Q: How can a binder grip a protein surface where oily and aromatic side chains lie among charged ones? Covering the oily groups pays, but stripping water from a charge is costly unless it finds a partner. The target here is the ribosomal silencing factor RsfS from Cytophagia, and the binder is a nanobody, numbered sequentially along its chain.

Target: MKEKNQLVNSKKLSNIIAKSMKDKKAKEVSIINLEKIKNSICDYFVICSGNSGIQIDSIAENIEKKVFENTNEKPWKKEGEFNKEWLILDFVNVVAHIFLKEKRYHYNLDKLWGDGNNIIEK

Starting binder: QVQLQESGGGLVQPGGSLRLSCAASGSIENALILGWYRQDPGKGRELVALISSVGGTNYAGSVKGRFTISRDNAKNTVYLEMSSLKPEDTAVYYCNAVKSGSGYSVGEFWGQGTQVTVSS

In silico complex, binder last:
Amino acid sequence: MKEKNQLVNSKKLSNIIAKSMKDKKAKEVSIINLEKIKNSICDYFVICSGNSGIQIDSIAENIEKKVFENTNEKPWKKEGEFNKEWLILDFVNVVAHIFLKEKRYHYNLDKLWGDGNNIIEK
Amino acid sequence: QVQLQESGGGLVQPGGSLRLSCAASGSIENALILGWYRQDPGKGRELVALISSVGGTNYAGSVKGRFTISRDNAKNTVYLEMSSLKPEDTAVYYCNAVKSGSGYSVGEFWGQGTQVTVSS
């Protein structure tokens, strides 16, 4: 369920996340707008690829840092198993996805979640 | 935790059709990705079809145009409509769900599998 009073914040947050990904040289950075999708769990996905587990960790750390510095928001995070092939940072209305490159090809999320009109490549 | 149970497998002649169903014990509405995979003995599981929470689909090249994945969130069920079946489609078919977990991690869940045999 989405909070309507956060839609403007969601777009800004998605751009901060995408820039944070680029700062750490993430590849294939995309923002997928889910606002018009009925029953969507969030407003935006922000997706990127990394080449190694070390880079993926570095991307995730930078996202957390930059989002906190700019918005005072932290991811909704609990204990959990850390998977170096696909990481998610859940900021409620915006969800960041960081893939190992090979795992990204397996799912092709842009095709699965996009309709060609709701994807912004960065 | 989600438990997945496939059904609808069986023996079919080449050119025939089958419909596989995957019933989930919990809600699939918040699943990121639902899918069907298949496996020959001694090999890894091969992707067959994926469907997202918004209805986007992706198919393996070998099944594109012959298989259709769909979902019914109200029934917590994923379907695979299989047509123009060939002997090389013979495999155990597994339902798969990928859901967001707590924190950074993604949860992946598998069914027990259902056998599809296409007799030559």

A: It has to match shape and chemistry together, mainly through its three loops, CDR1, CDR2 and CDR3. Every structure and binding effect here is computed, not measured.

Q: The starting design has no reliably modelled placement, so its contacts are unknown. Would the I33Y/S52N/S53V/V54L variant, altered in CDR1 and CDR2, outcompete it for the target?

A: No, it is predicted to lose. It has no reliable placement either, so contacts cannot explain why. The start remains the running best.

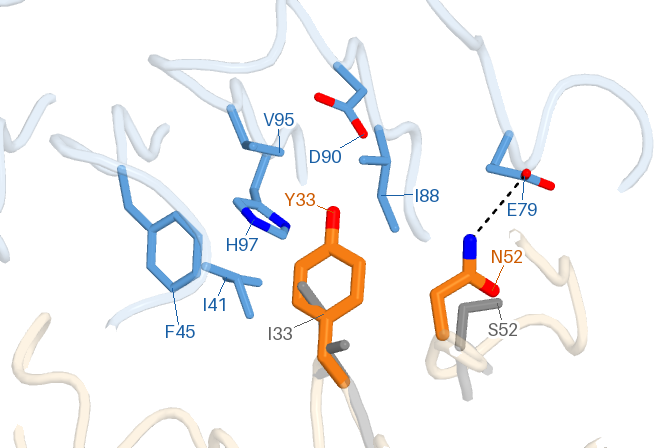
I33Y and S52N near target I41, F45 and I88, with the old binder overlaid on the new pose, old side chains in gray, new ones in orange and target residues in blue. Here and below, any dashes link polar atoms that lie close in one sampled model; the text goes by what most predictions agree on, which may be fewer bonds.

Q: Does L50F/V54I/Y104F, spanning CDR2 and CDR3, impair binding of that same unplaced binder?

A: No, it improves predicted binding and becomes the running best. A definite pose emerges, with binder F50 against target H106, Y107 and L112, and binder I54 against target I37 and W113. Binder F104 only grazes target W76, K77, K78 and E79. The larger nonpolar side chains in CDR2 may anchor the loop, though the three replacements share the credit.

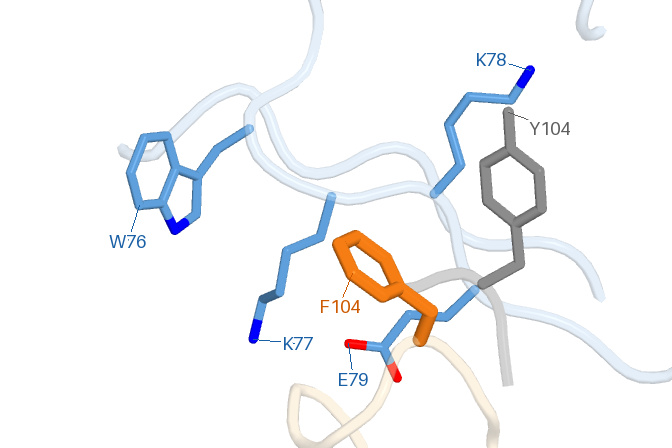
Y104F beside target W76, K77, K78 and E79, with the old binder overlaid on the new pose.

Q: In CDR3, G103 has no lasting contact, and S105 brushes target E79 and G80. If the running best acquires G103R/S105N, which way would binding move?

A: Upward, the predictions say, and both replacements carry forward. Binder R103 rests on target W76, while N105 lightly meets target K77, E81 and I88. Arginine's flat, charged end suits an aromatic ring, which may contribute.

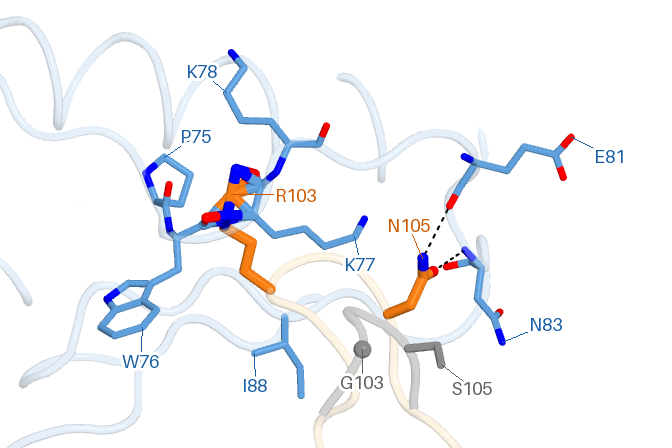
G103R and S105N with target W76, K77, E81 and I88.

Q: Binder S52 now hydrogen-bonds to the backbone of target L112 and lies against L112 and W113. Binder I54 covers target I37 and W113, R103 meets target W76, and F104 has settled against target E64, K77 and L89. Does S52N/I54G/R103Y/F104Y improve binding?

A: No, predicted binding is far worse, and the pose becomes uncertain. Four contacting side chains change together, so the blame cannot be divided.

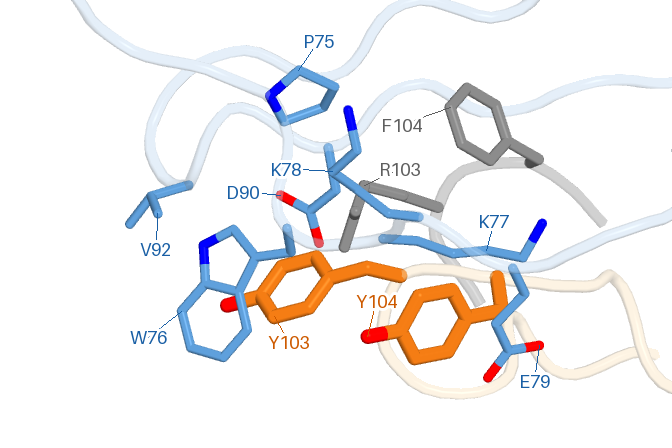
R103Y and F104Y overlaid on the earlier pose, near target W76, K77 and D90.

Q: Binder F50 sits on target H106, Y107 and L112, and N58 in CDR2 touches target K111. Would F50L/S52N/N58L/F104Y, which also replaces that serine and the CDR3 phenylalanine, outcompete the running best?

A: No, it is expected to lose heavily. No trustworthy pose remains. Removing the ring at binder position 50 and disturbing the serine's hydrogen bond are both plausible costs.

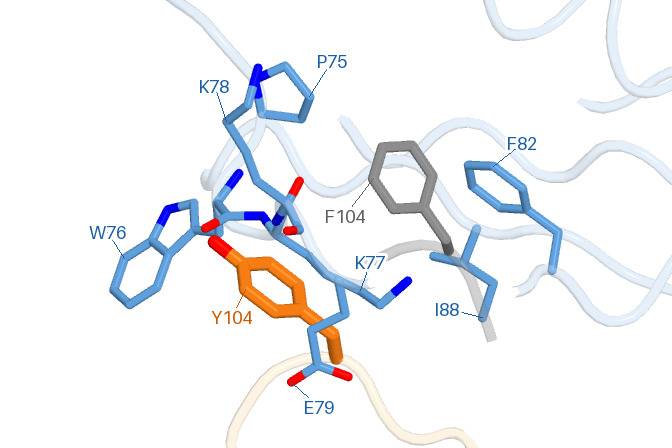
F104Y overlaid on the earlier pose, near target W76, K77 and F82.

Q: Does S52T/R103E/F104Y impair binding? The old residues' partners include target L112, W76 and L89, respectively.

A: Yes, severely in the prediction, and the binder can no longer be placed with confidence. Threonine keeps a hydroxyl but adds a methyl that may crowd it, and glutamate reverses a charge in a loop near target E64. Either could hurt, as could the tyrosine.

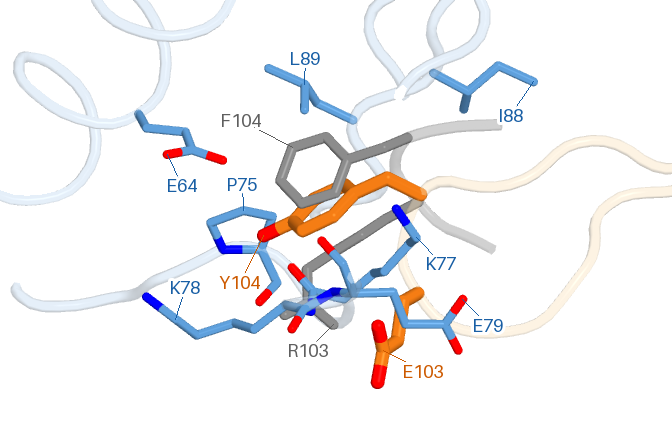
R103E and F104Y overlaid on the earlier pose, near target E64, K77 and L89.

Q: Neither E29 in CDR1 nor K99 in CDR3 keeps steady contact with the target. Supposing the running best acquires E29L/K99M, where does binding go?

A: Sharply downward, by prediction. Binder L29 just brushes target I41, and M99 has no lasting partner. The contacts do not explain so large a drop.

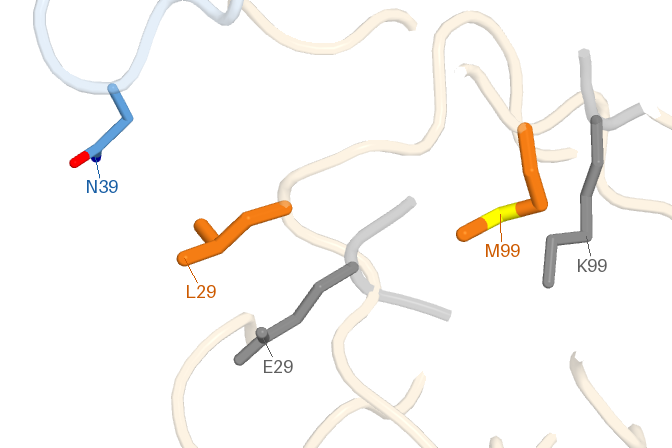
E29L and K99M with target N39.

Q: In CDR3, N105 grazes target K77, E81 and I88, and E108 hydrogen-bonds to target Y107. With binder S52 and F104 seated as before, does S52N/F104Y/N105R/E108D improve binding?

A: No, computed binding is much worse, with no dependable pose. The shorter aspartate might not reach target Y107. However, S52N and F104Y recur from other poor variants and could be responsible instead.

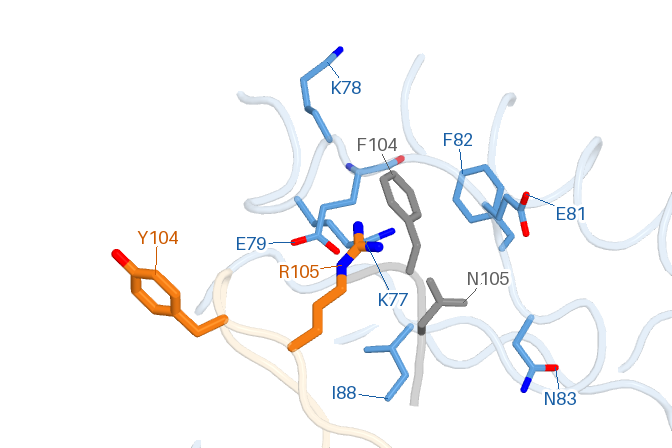
F104Y and N105R overlaid on the earlier pose, near target K77, E81, F82 and I88.

Q: Would I54G/R103Y outcompete the running best? It replaces the isoleucine on target I37 and W113 and the arginine on target W76.

A: No, it is predicted to lose by a wide margin, and its placement is unresolved. This pair is therefore damaging even with binder S52 and F104 intact. Glycine offers no side chain for packing and tyrosine lacks arginine's charge, so either may matter.

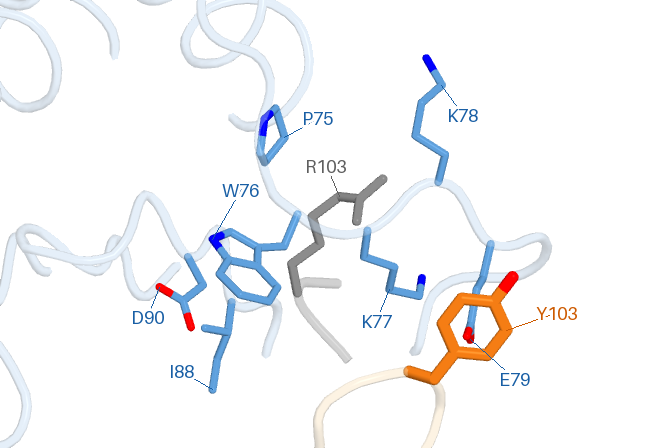
R103Y overlaid on the earlier pose, near target W76, K77 and D90.

Q: Does S52D/I54G impair binding? Both old residues touch target W113, and the serine bonds to the backbone of target L112.

A: Yes, predicted binding is weaker. The binder adopts a different pose, where its D52 meets target I37 and its G54 holds no steady contact. The lost hydrogen bond and nonpolar cover are likely reasons.

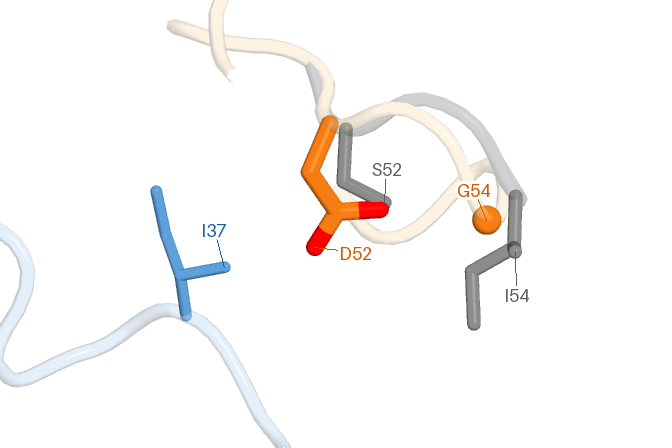
S52D and I54G by target I37, with the old binder overlaid on the new pose.

Q: L32 in CDR1 touches target W86, binder N58 touches target K111, and binder K99 and G101 have no stable partners. Which direction would binding take with L32F/N58L/K99M/G101V?

A: Strongly upward in the prediction, making this the running best. Binder F32 nestles among target I41, F45, W86, I88, V95 and H97, and its backbone hydrogen-bonds to target W113. Binder L58 meets target N108 and K111, while M99 and V101 still lack steady partners.

Elsewhere, binder N30 gains target I41, I33 trades target W113 for L109, and S100 hydrogen-bonds to target D90. A ring filling a largely hydrophobic pocket is the likeliest explanation, though L32F is not isolated. N58L and K99M also occur in losing variants, so a poor combination need not condemn each member.

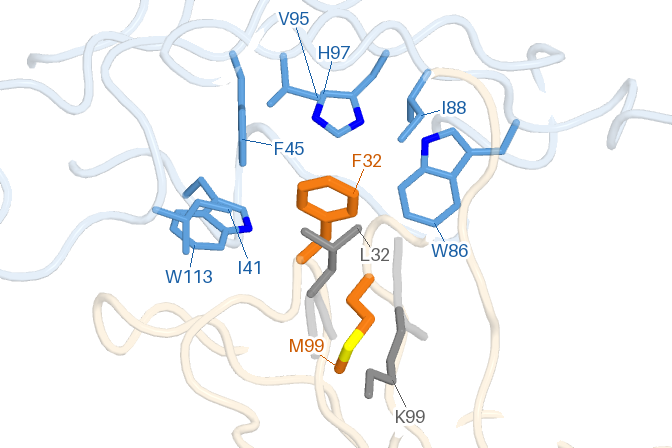
L32F and K99M with target I41, F45, W86, I88, V95, H97 and W113.

Q: Binder F50 still lies on target H106, Y107 and L112, and I54 on target I37 and W113. Does F50L/I54G improve binding?

A: No, it makes modelled binding far worse. Binder L50 keeps only target L112, and G54 merely skims target I37, K38, N39 and W113. The binder's framework residue Y37 also loses its hydrogen bond and packing with target H106. Smaller side chains appear to loosen neighbouring contacts as well as their own.

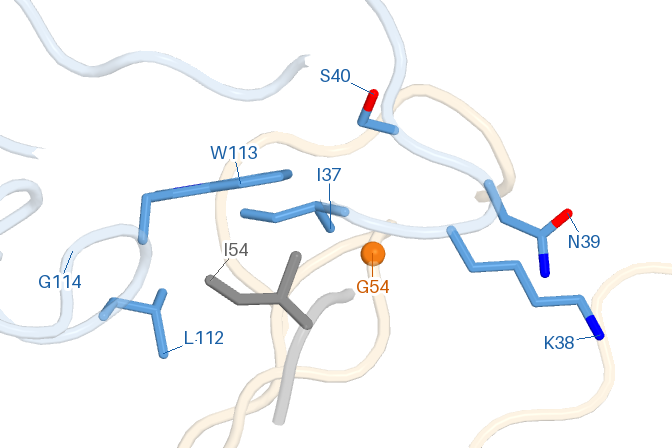
I54G near target I37, K38, N39 and W113.

Q: Binder F104 now contacts target E64, W76, K77, K78, F82 and L89, and pairs backbones with target I88. V106 in CDR3 covers target W86 and I88. Would I54S/L58E/F104T/V106K, which also alters the contacts around target W113 and K111, outcompete the running best?

A: No, it is predicted to fall far behind, without a credible pose. All four nonpolar side chains become polar or charged, which probably sacrifices packing and makes burial costly.

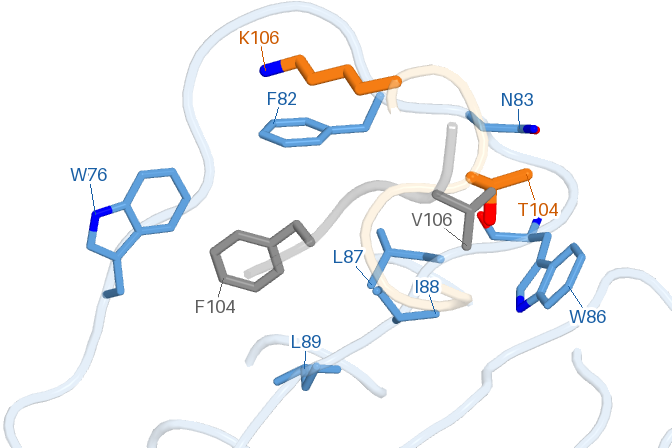
F104T and V106K overlaid on the earlier pose, near target W76, F82, W86 and I88.

Q: Binder I33 touches target W86, Y107 and L109. Binder R103 now forms a salt bridge with target E64, lies against W76 and F91, and pairs backbones with D90. Does I33R/R103V impair binding?

A: Yes, greatly, according to the prediction, and no clear pose survives. A likely reading is that a charge enters a hydrophobic patch while another leaves a site where it has a partner.

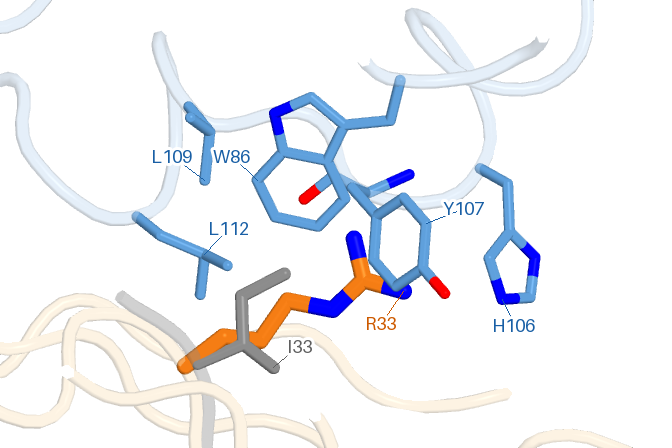
I33R overlaid on the earlier pose, near target W86, Y107 and L109.

Q: Binder E29 grazes target I41, and S53 grazes target W113. Binder F32 fills its pocket, and F50 covers target H106, Y107 and L112. Given E29Y/F32Y/F50I/S53N, which way would binding move?

A: Steeply downward, as computed. Binder Y29 still only brushes target I41. Binder Y32 meets target F45, W86, H97 and W113 but loses I41, I88 and V95, and binder I50 retains only target L112. Binder N53 gains target F45 and a hydrogen bond to W113, yet binder I33, S52 and S100 lose target L109, W113 and D90, respectively. The pocket may tolerate a hydroxyl poorly, and the missing ring at position 50 probably adds to the cost.

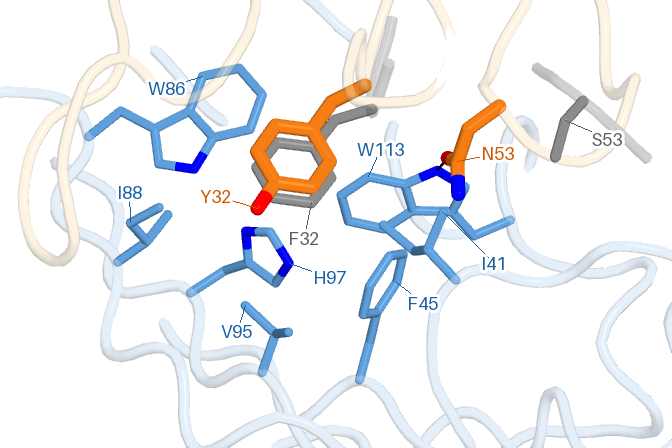
F32Y and S53N with target F45, W86, H97 and W113.

Q: Does F50R/S100D improve binding? It replaces that same ring and the CDR3 serine bonded to target D90.

A: No, expected binding is far worse. Binder R50 keeps the ring's neighbours and adds hydrogen bonds to target H106, but D100 has no steady contact. The pose shifts: binder F32 and I33 gain packing on target W113, and R103 bonds to the backbone of target I41. Meanwhile binder F32 loses target I88 and V95, and N30 loses target I41. Repulsion between the new aspartate and target D90, or the cost of burying arginine, may outweigh the added bonds.

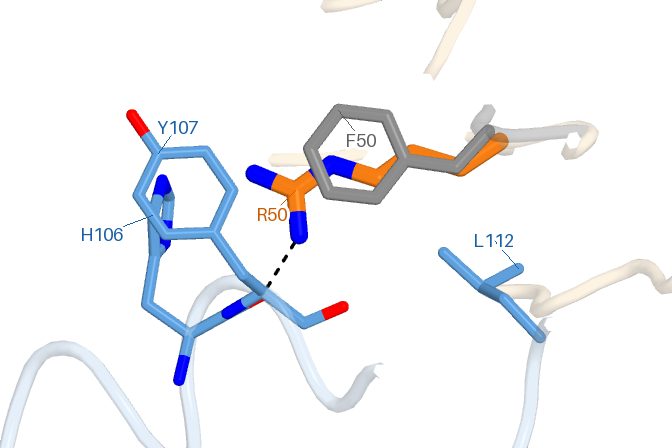
F50R with target H106, Y107 and L112.

Q: Which design comes out best overall?

A: The one carrying L32F/L50F/V54I/N58L/K99M/G101V/G103R/Y104F/S105N. It is predicted to bind far better than the start, with a confidently modelled interface.

Its sequence: QVQLQESGGGLVQPGGSLRLSCAASGSIENAFILGWYRQDPGKGRELVAFISSIGGTLYAGSVKGRFTISRDNAKNTVYLEMSSLKPEDTAVYYCNAVMSVSRFNVGEFWGQGTQVTVSS

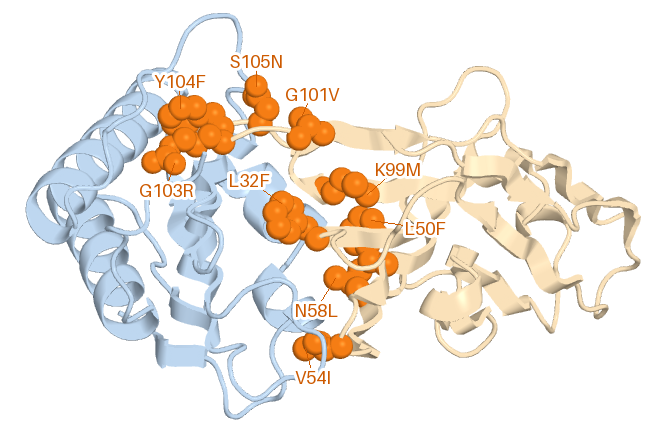
The whole final complex, with the target pale blue, the binder pale orange and side chains that differ from the start as orange spheres.

Q: What does this target want from a binder?

A: The predictions favor nonpolar anchors from all three loops. In CDR1, F32 fills the pocket around target F45, W86 and I88, supported by binder I33. In CDR2, F50 covers target H106, Y107 and L112, and I54 covers target I37 and W113. In CDR3, F104 lies by target W76, F82 and L89, and V106 on target W86 and I88.

Around these, they favor well-matched polar groups: binder R103 with target E64, small serines at 52 and 100 with the target's L112 backbone and D90, and binder Y37 and E108 with target H106 and Y107.

They disfavor variants that shrink binder positions 50 or 54, add a hydroxyl to the rings at 32 or 104, put charge at 33, 50, 100 or 106, or replace S52 or R103. Since the replacements all come in groups, each single-position preference remains an inference.